Designing a minibinder for the toxin RelG

The target is the toxin RelG from Actinomycetes.

Target sequence: MSELPWKVELTPGARRDLGRLPENVAWAAMTFVTERLPVNPYRIGKPLNDPYAHLRSARMGHYRVLYRIDEDRGAVYVVAIRPRSDVYGIH

Starting binder sequence: EEEDFKFDYNEEPYSSDPKEFRKLLDRHIDLLSNGEEWTEKSLEEKLKLLKKIYRFLKRTGSASKEVLKHFERQIKYVKKMLKEKKQ

Predicted structure:
Amino acid sequence: MSELPWKVELTPGARRDLGRLPENVAWAAMTFVTERLPVNPYRIGKPLNDPYAHLRSARMGHYRVLYRIDEDRGAVYVVAIRPRSDVYGIH
Amino acid sequence: EEEDFKFDYNEEPYSSDPKEFRKLLDRHIDLLSNGEEWTEKSLEEKLKLLKKIYRFLKRTGSASKEVLKHFERQIKYVKKMLKEKKQ
């Protein structure tokens, strides 16, 4: 039985990413971040390699969702939603 | 390899109503940020928005059947929460 769901917030960059996706992908991404990501953000994705280990990546078809977990706030912050070949190019 | 979140994508290019798409998407994102403090009023607003998105998706063909089913579940869930709040 879930105690409390994680809050989900989108950074300005992630919000921008959503607006640039094909419409069908944008809706899938919103579904993923509202239905799957907040259930168990530790299991749905894995940490990136150093020096980006504070970020986690989850797969959504041909895309990856980059996020970080803020336990103090009880929130998951979605940082980027990118094609899998481009996820590490956020710098 | 990491676990994939499977969605059946409609990958055909198609035109839709880009102004309405953007408006609905932005509103959906805005309501995501308020998820913890659901009042009767905020639940009613969420339900209206979810129904509007669902109708938009059906009209335009912008989403796969699995995304449509997700919105159907969300609508049912919000209706249930709203009914419980009114009692």

Every structure and every statement about binding here comes from computational prediction, not measurement.

What happens in round 1, with L to F at position 25 and H to R at position 70?

Result: Predicted binding is far weaker, and the starting design remains the running best. In the binder's first helix, L25 lies against target L18 and W27; in its third, H70 touches target T31 and hydrogen-bonds to E35. The mutant cannot be placed reliably on the target. Either larger side chain might crowd the interface, but their effects cannot be separated.

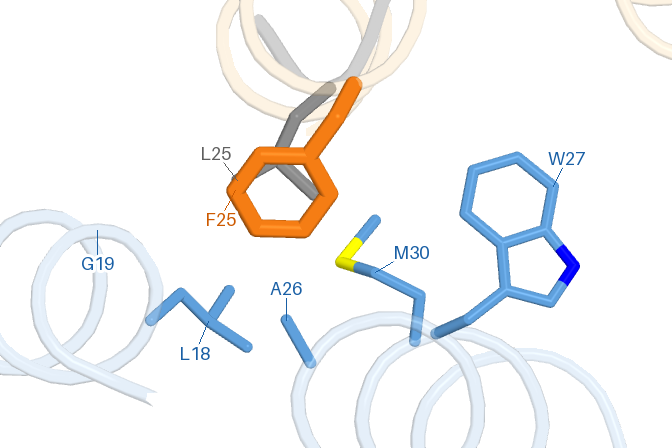
L to F at position 25 near target L18, W27 and M30, with old side chains gray, new ones orange and target residues blue. Here and below, any dashes link polar atoms that lie close in one sampled model; the description keeps to bonds found in a majority of the models.

How does round 2 fare with E to L at position 3?

Result: The design is predicted to bind worse and is dropped. E3, in the binder's opening loop, has no lasting target contact, and leucine only grazes target R43 and I44. Farther off, binder L32 loses target T34 while other contacts form. These shifts do not clearly explain the decline.

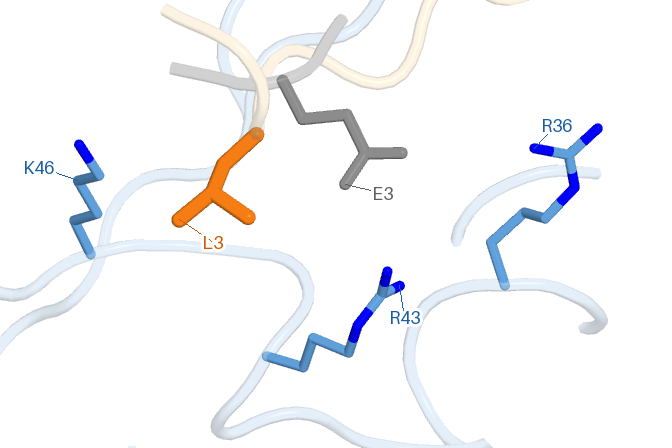
E to L at position 3, with target R36, R43 and K46.

What does S to N at position 33 do in round 3?

Result: Predicted binding is stronger, making this the running best. Serine, in the first helix, hardly reaches target V8. Asparagine rests against target E9 and L10 and hydrogen-bonds to the L10 backbone. Its longer, polar side chain probably suits the exposed backbone of this target strand.

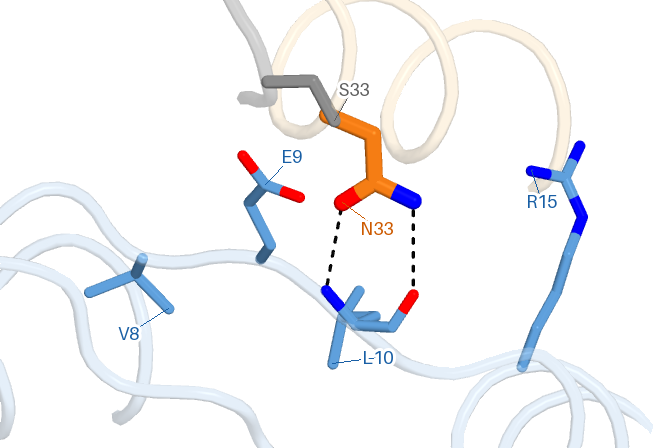
S to N at position 33, beside target V8, E9 and L10.

Round 4 tries E to Y at position 11. What follows?

Result: The prediction is essentially unchanged, so the mutation is left behind. In the opening loop, glutamate only brushes target N24. Tyrosine lies against it, with a backbone hydrogen bond as well, yet the closer contact brings no evident benefit.

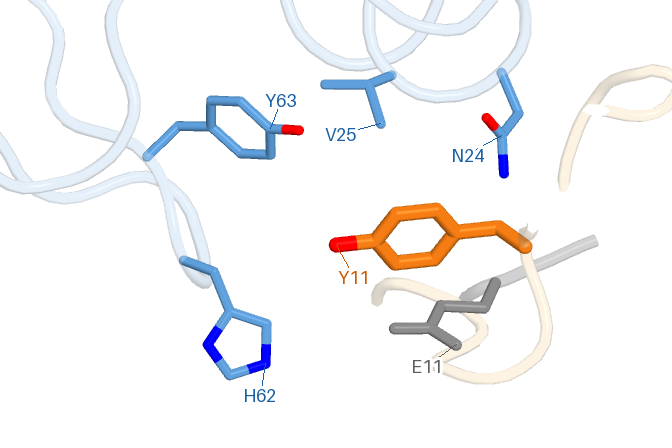
E to Y at position 11, near target N24, V25 and H62.

What comes of Y to R at position 14 and E to Y at position 66 in round 5?

Result: The pair comes out ahead in the prediction, and both join the running best. Loop residue Y14 skims target E23 and N24, while arginine makes no consistent contact in this model. In the third helix, E66 gives up a salt bridge with target R36; tyrosine instead leans on target T31 and hydrogen-bonds to E35. A ring with a polar tip plausibly suits this partly polar helix surface, though neither mutation is tested alone.

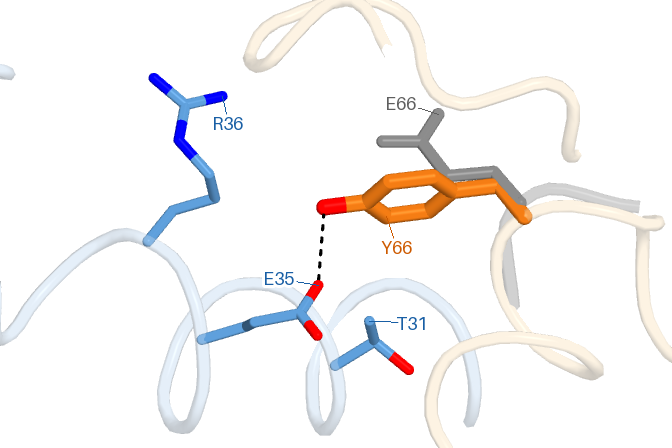
E to Y at position 66, with target T31, E35 and R36.

And round 6, with F to Y at position 7 and E to K at position 11?

Result: Predicted binding stays about level, and neither is kept. In the opening loop, F7 contacts target F32 and M60, whereas tyrosine sits against A28, perhaps exchanging one nonpolar contact for another. Lysine, like glutamate, scarcely meets target N24. Together with round 4, this suggests position 11 is tolerant.

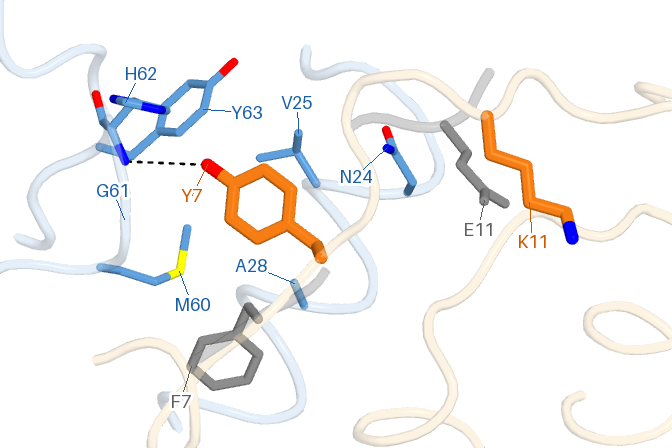
F to Y at position 7 and E to K at position 11 near target N24, A28 and M60, with the old binder overlaid on the new pose.

Round 7 pairs D to W at position 30 with N to L at position 33. How does it do?

Result: It falls far behind in the prediction and is discarded. In the first helix, D30 forms a salt bridge with target R15, while tryptophan finds no stable partner. Binder D26 loses its bridge to R15 too. Leucine at 33 touches target E9 and L10, but its side chain cannot make asparagine's hydrogen bond. Losing these polar links probably matters, although each mutation's share is unknown.

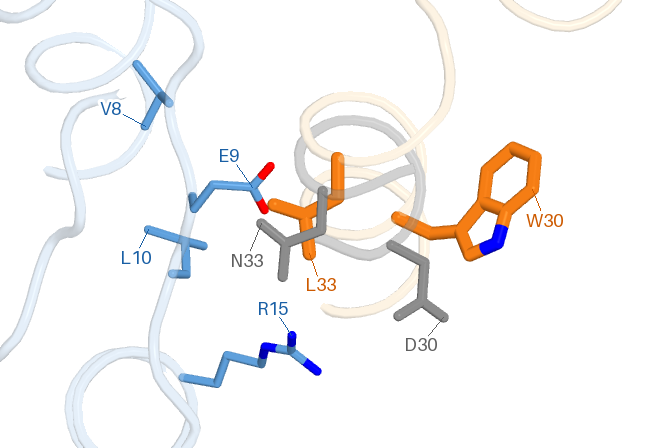
D to W at position 30 and N to L at position 33, with target E9, L10 and R15.

What is the effect of H to L at position 28 and S to V at position 62 in round 8?

Result: This design is predicted to bind better and becomes the running best. Leucine, in the first helix, keeps histidine's contact with target M30 and may be a better nonpolar match for methionine. In the loop before the third helix, serine only skirts target E23, N24 and W27, whereas valine settles against N24. The binder's opening loop also gains hydrogen bonds, from N10 to target H62 and from E12 to target N24. Neither mutation can be credited alone.

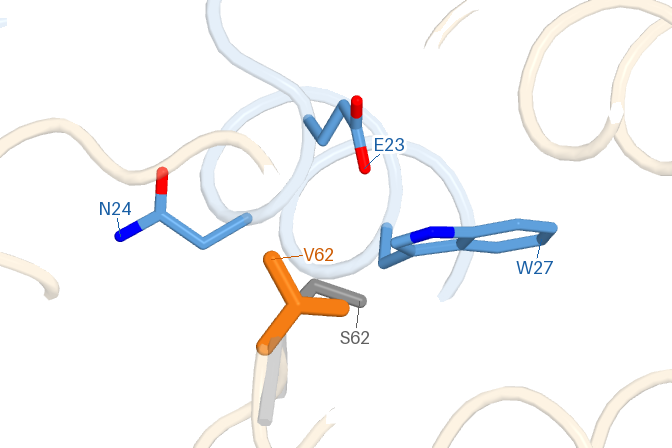
S to V at position 62, near target E23, N24 and W27.

Does Y to F at position 9 make a difference in round 9?

Result: Hardly any in the prediction, so tyrosine stays. This loop residue hydrogen-bonds to target N24 and touches V25 and A28. Phenylalanine, lacking the hydroxyl, loses the hydrogen bonds but adds target A29 and M60. The extra nonpolar contact may compensate.

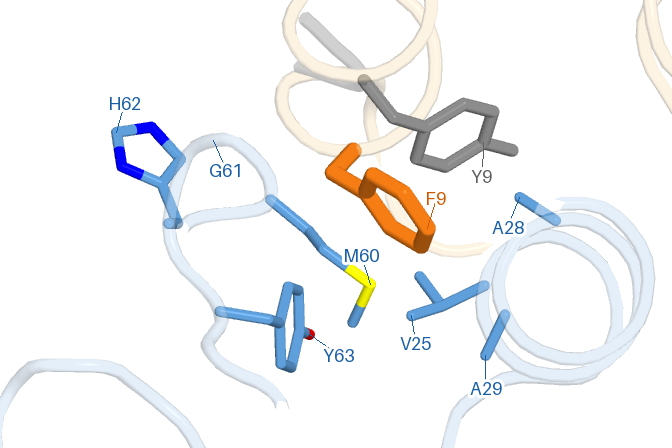
Y to F at position 9, among target V25, A28, A29 and M60.

What about L to V at position 32 in round 10?

Result: Predicted binding is much the same, and leucine is retained. From the first helix, both side chains reach target V8, L10 and T34. A smaller hydrophobic residue apparently serves this patch equally well.

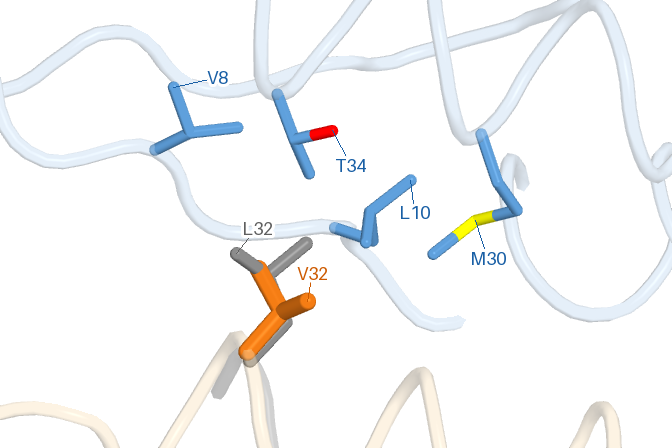
L to V at position 32, with target V8, L10 and T34.

Round 11 combines D to S at position 30 with L to I at position 57. What happens?

Result: The design is predicted to bind far worse, and both are dropped. Short, uncharged serine loses the salt bridge to target R15. In the second helix, isoleucine still touches target W27, as leucine does. The binder's opening loop also shifts its contacts. Round 7 likewise removes D30, making the lost charge a likely cause, but isoleucine's different branching could contribute.

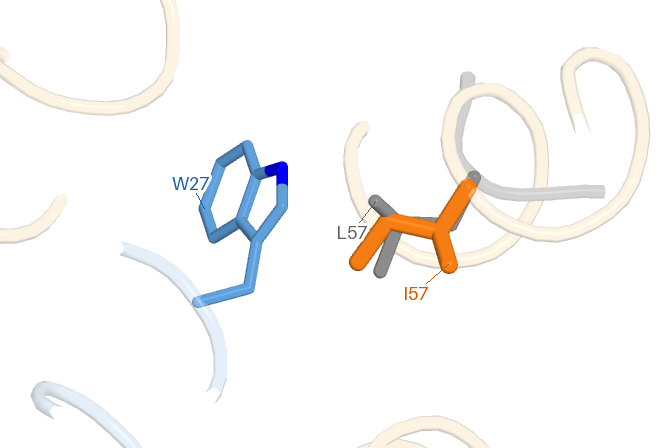
L to I at position 57, beside target W27.

How do Y to F at position 9 and L to V at position 32 behave together in round 12?

Result: The prediction is again about even, and the running best stands. Phenylalanine gives up the hydrogen bonds to target N24 and contacts A28 and M60, while valine keeps leucine's partners. Mutations that are neutral separately remain so together here.

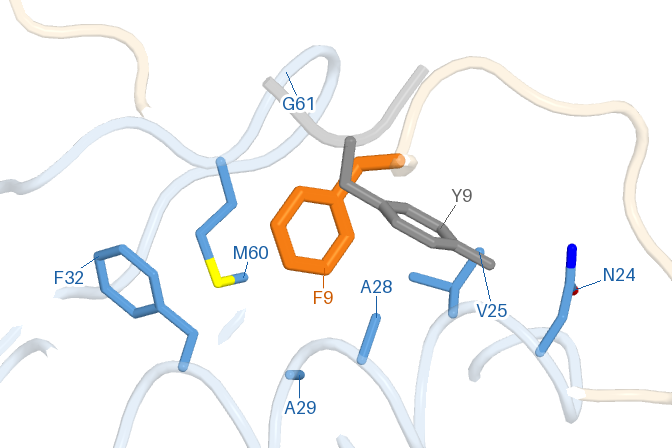
Y to F at position 9, near target N24, A28 and M60.

What follows from D to N at position 17 in round 13?

Result: There is no real change in predicted binding, and aspartate stays. Both loop residues hydrogen-bond to target E23 through the backbone, which probably explains why the side chain's charge matters little.

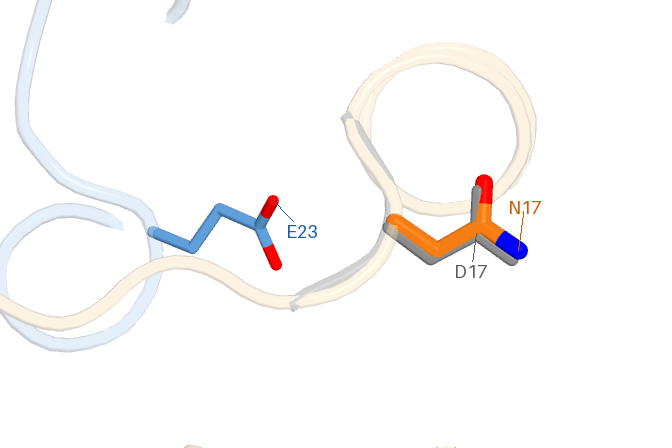
D to N at position 17, with target E23.

Where do D to E at position 4 and V to R at position 67 lead in round 14?

Result: Predicted binding is weaker, so neither is carried forward. Loop residue D4 grazes target R59, and glutamate has no dependable contact. In the third helix, arginine keeps valine's contacts with target W27 and A28 and adds T31, while binder F7 loses target F32 and R36. A long, charged side chain may fit this nonpolar spot poorly, though its effect is not isolated.

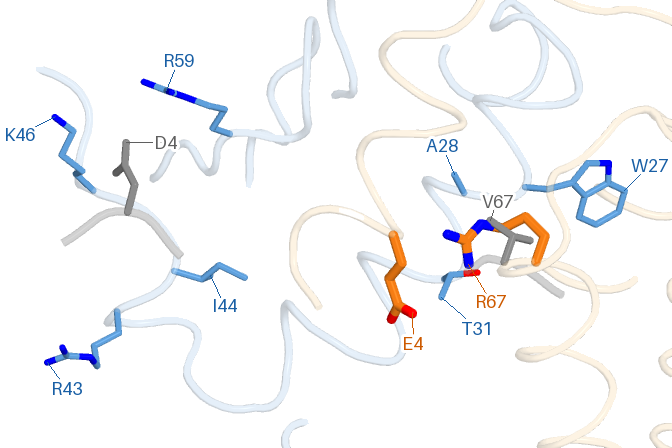
V to R at position 67 and D to E at position 4, with target W27, A28, T31 and R59.

What does round 15 show for E to N at position 1?

Result: The design holds level in the prediction, and the mutation is not adopted. Neither residue engages the target from the tip of the chain. Binder F7 and N10 lose some contacts without evident cost, so their similar losses in round 14 need not explain that outcome.

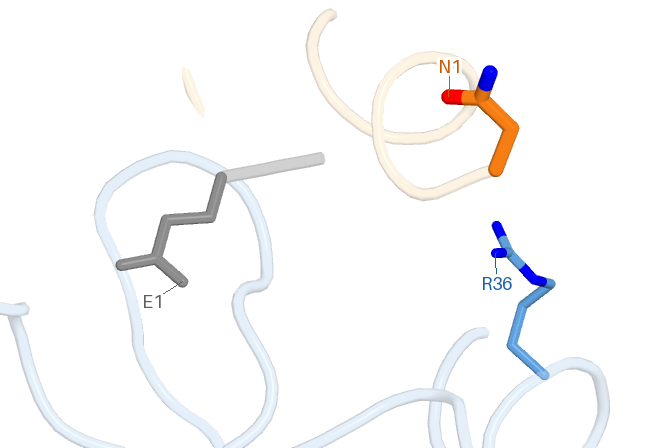
E to N at position 1 with target R36, the old binder overlaid on the new pose.

How does H to L at position 70 fare in round 16?

Result: It comes out behind in the prediction, and histidine stays. Leucine still touches target T31 from the third helix but cannot make histidine's hydrogen bond to T34. Nearby, binder Y66 loses target T31 and E35. This site probably depends on histidine's shape as well as its polarity, since the round 1 design with arginine here also does poorly.

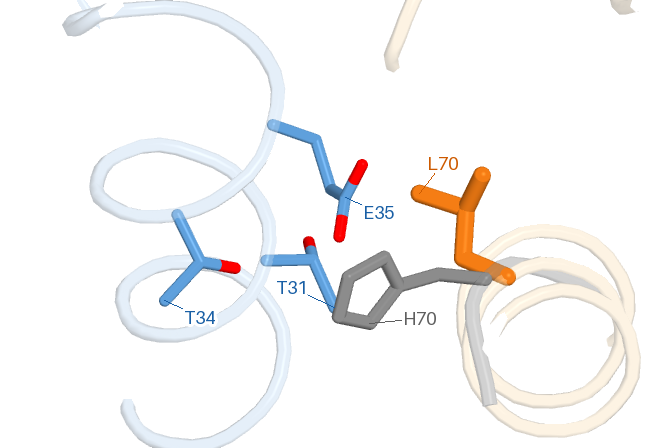
H to L at position 70, with target T31, T34 and E35.

The overall best is the round 8 design, predicted to bind far better than the start, with a confidently modelled interface. It carries Y to R at position 14, H to L at position 28, S to N at position 33, S to V at position 62 and E to Y at position 66.

Final binder sequence: EEEDFKFDYNEEPRSSDPKEFRKLLDRLIDLLNNGEEWTEKSLEEKLKLLKKIYRFLKRTGVASKYVLKHFERQIKYVKKMLKEKKQ

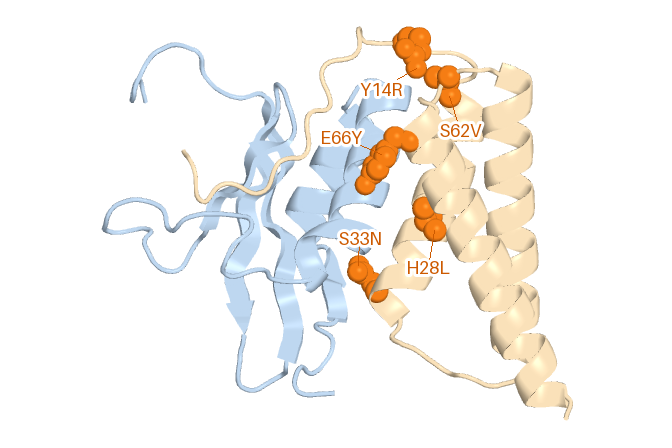
The whole final complex, with the target pale blue, the binder pale orange and side chains that differ from the start as orange spheres.

What does this target want from a binder? The predictions favor a hydrophobic center with polar contacts around it. Binder F21, L24, I53, F56, L57, V67 and F71 surround target W27. Binder L25, L28, I29 and L32 cover the patch formed by target V8, L10, L18 and M30, with valine also acceptable at 32.

Around that center, they favor acidic side chains at binder positions 26 and 30 facing target R15, and asparagine at 33 reaching the target's L10 backbone. Binder Y66, H70 and R73 supply polar partners along the target helix from T31 to R36. The binder's opening loop holds target E23 and N24 largely through backbone hydrogen bonds, accepts either phenylalanine or tyrosine at 7 and 9, and tolerates the changes tried at 1, 11 and 17.

The predictions argue against leucine at 3 or 70. From paired mutations only, they also caution against removing the charge at 30, losing the hydrogen bond at 33, or placing larger side chains at 25, 67 or 70.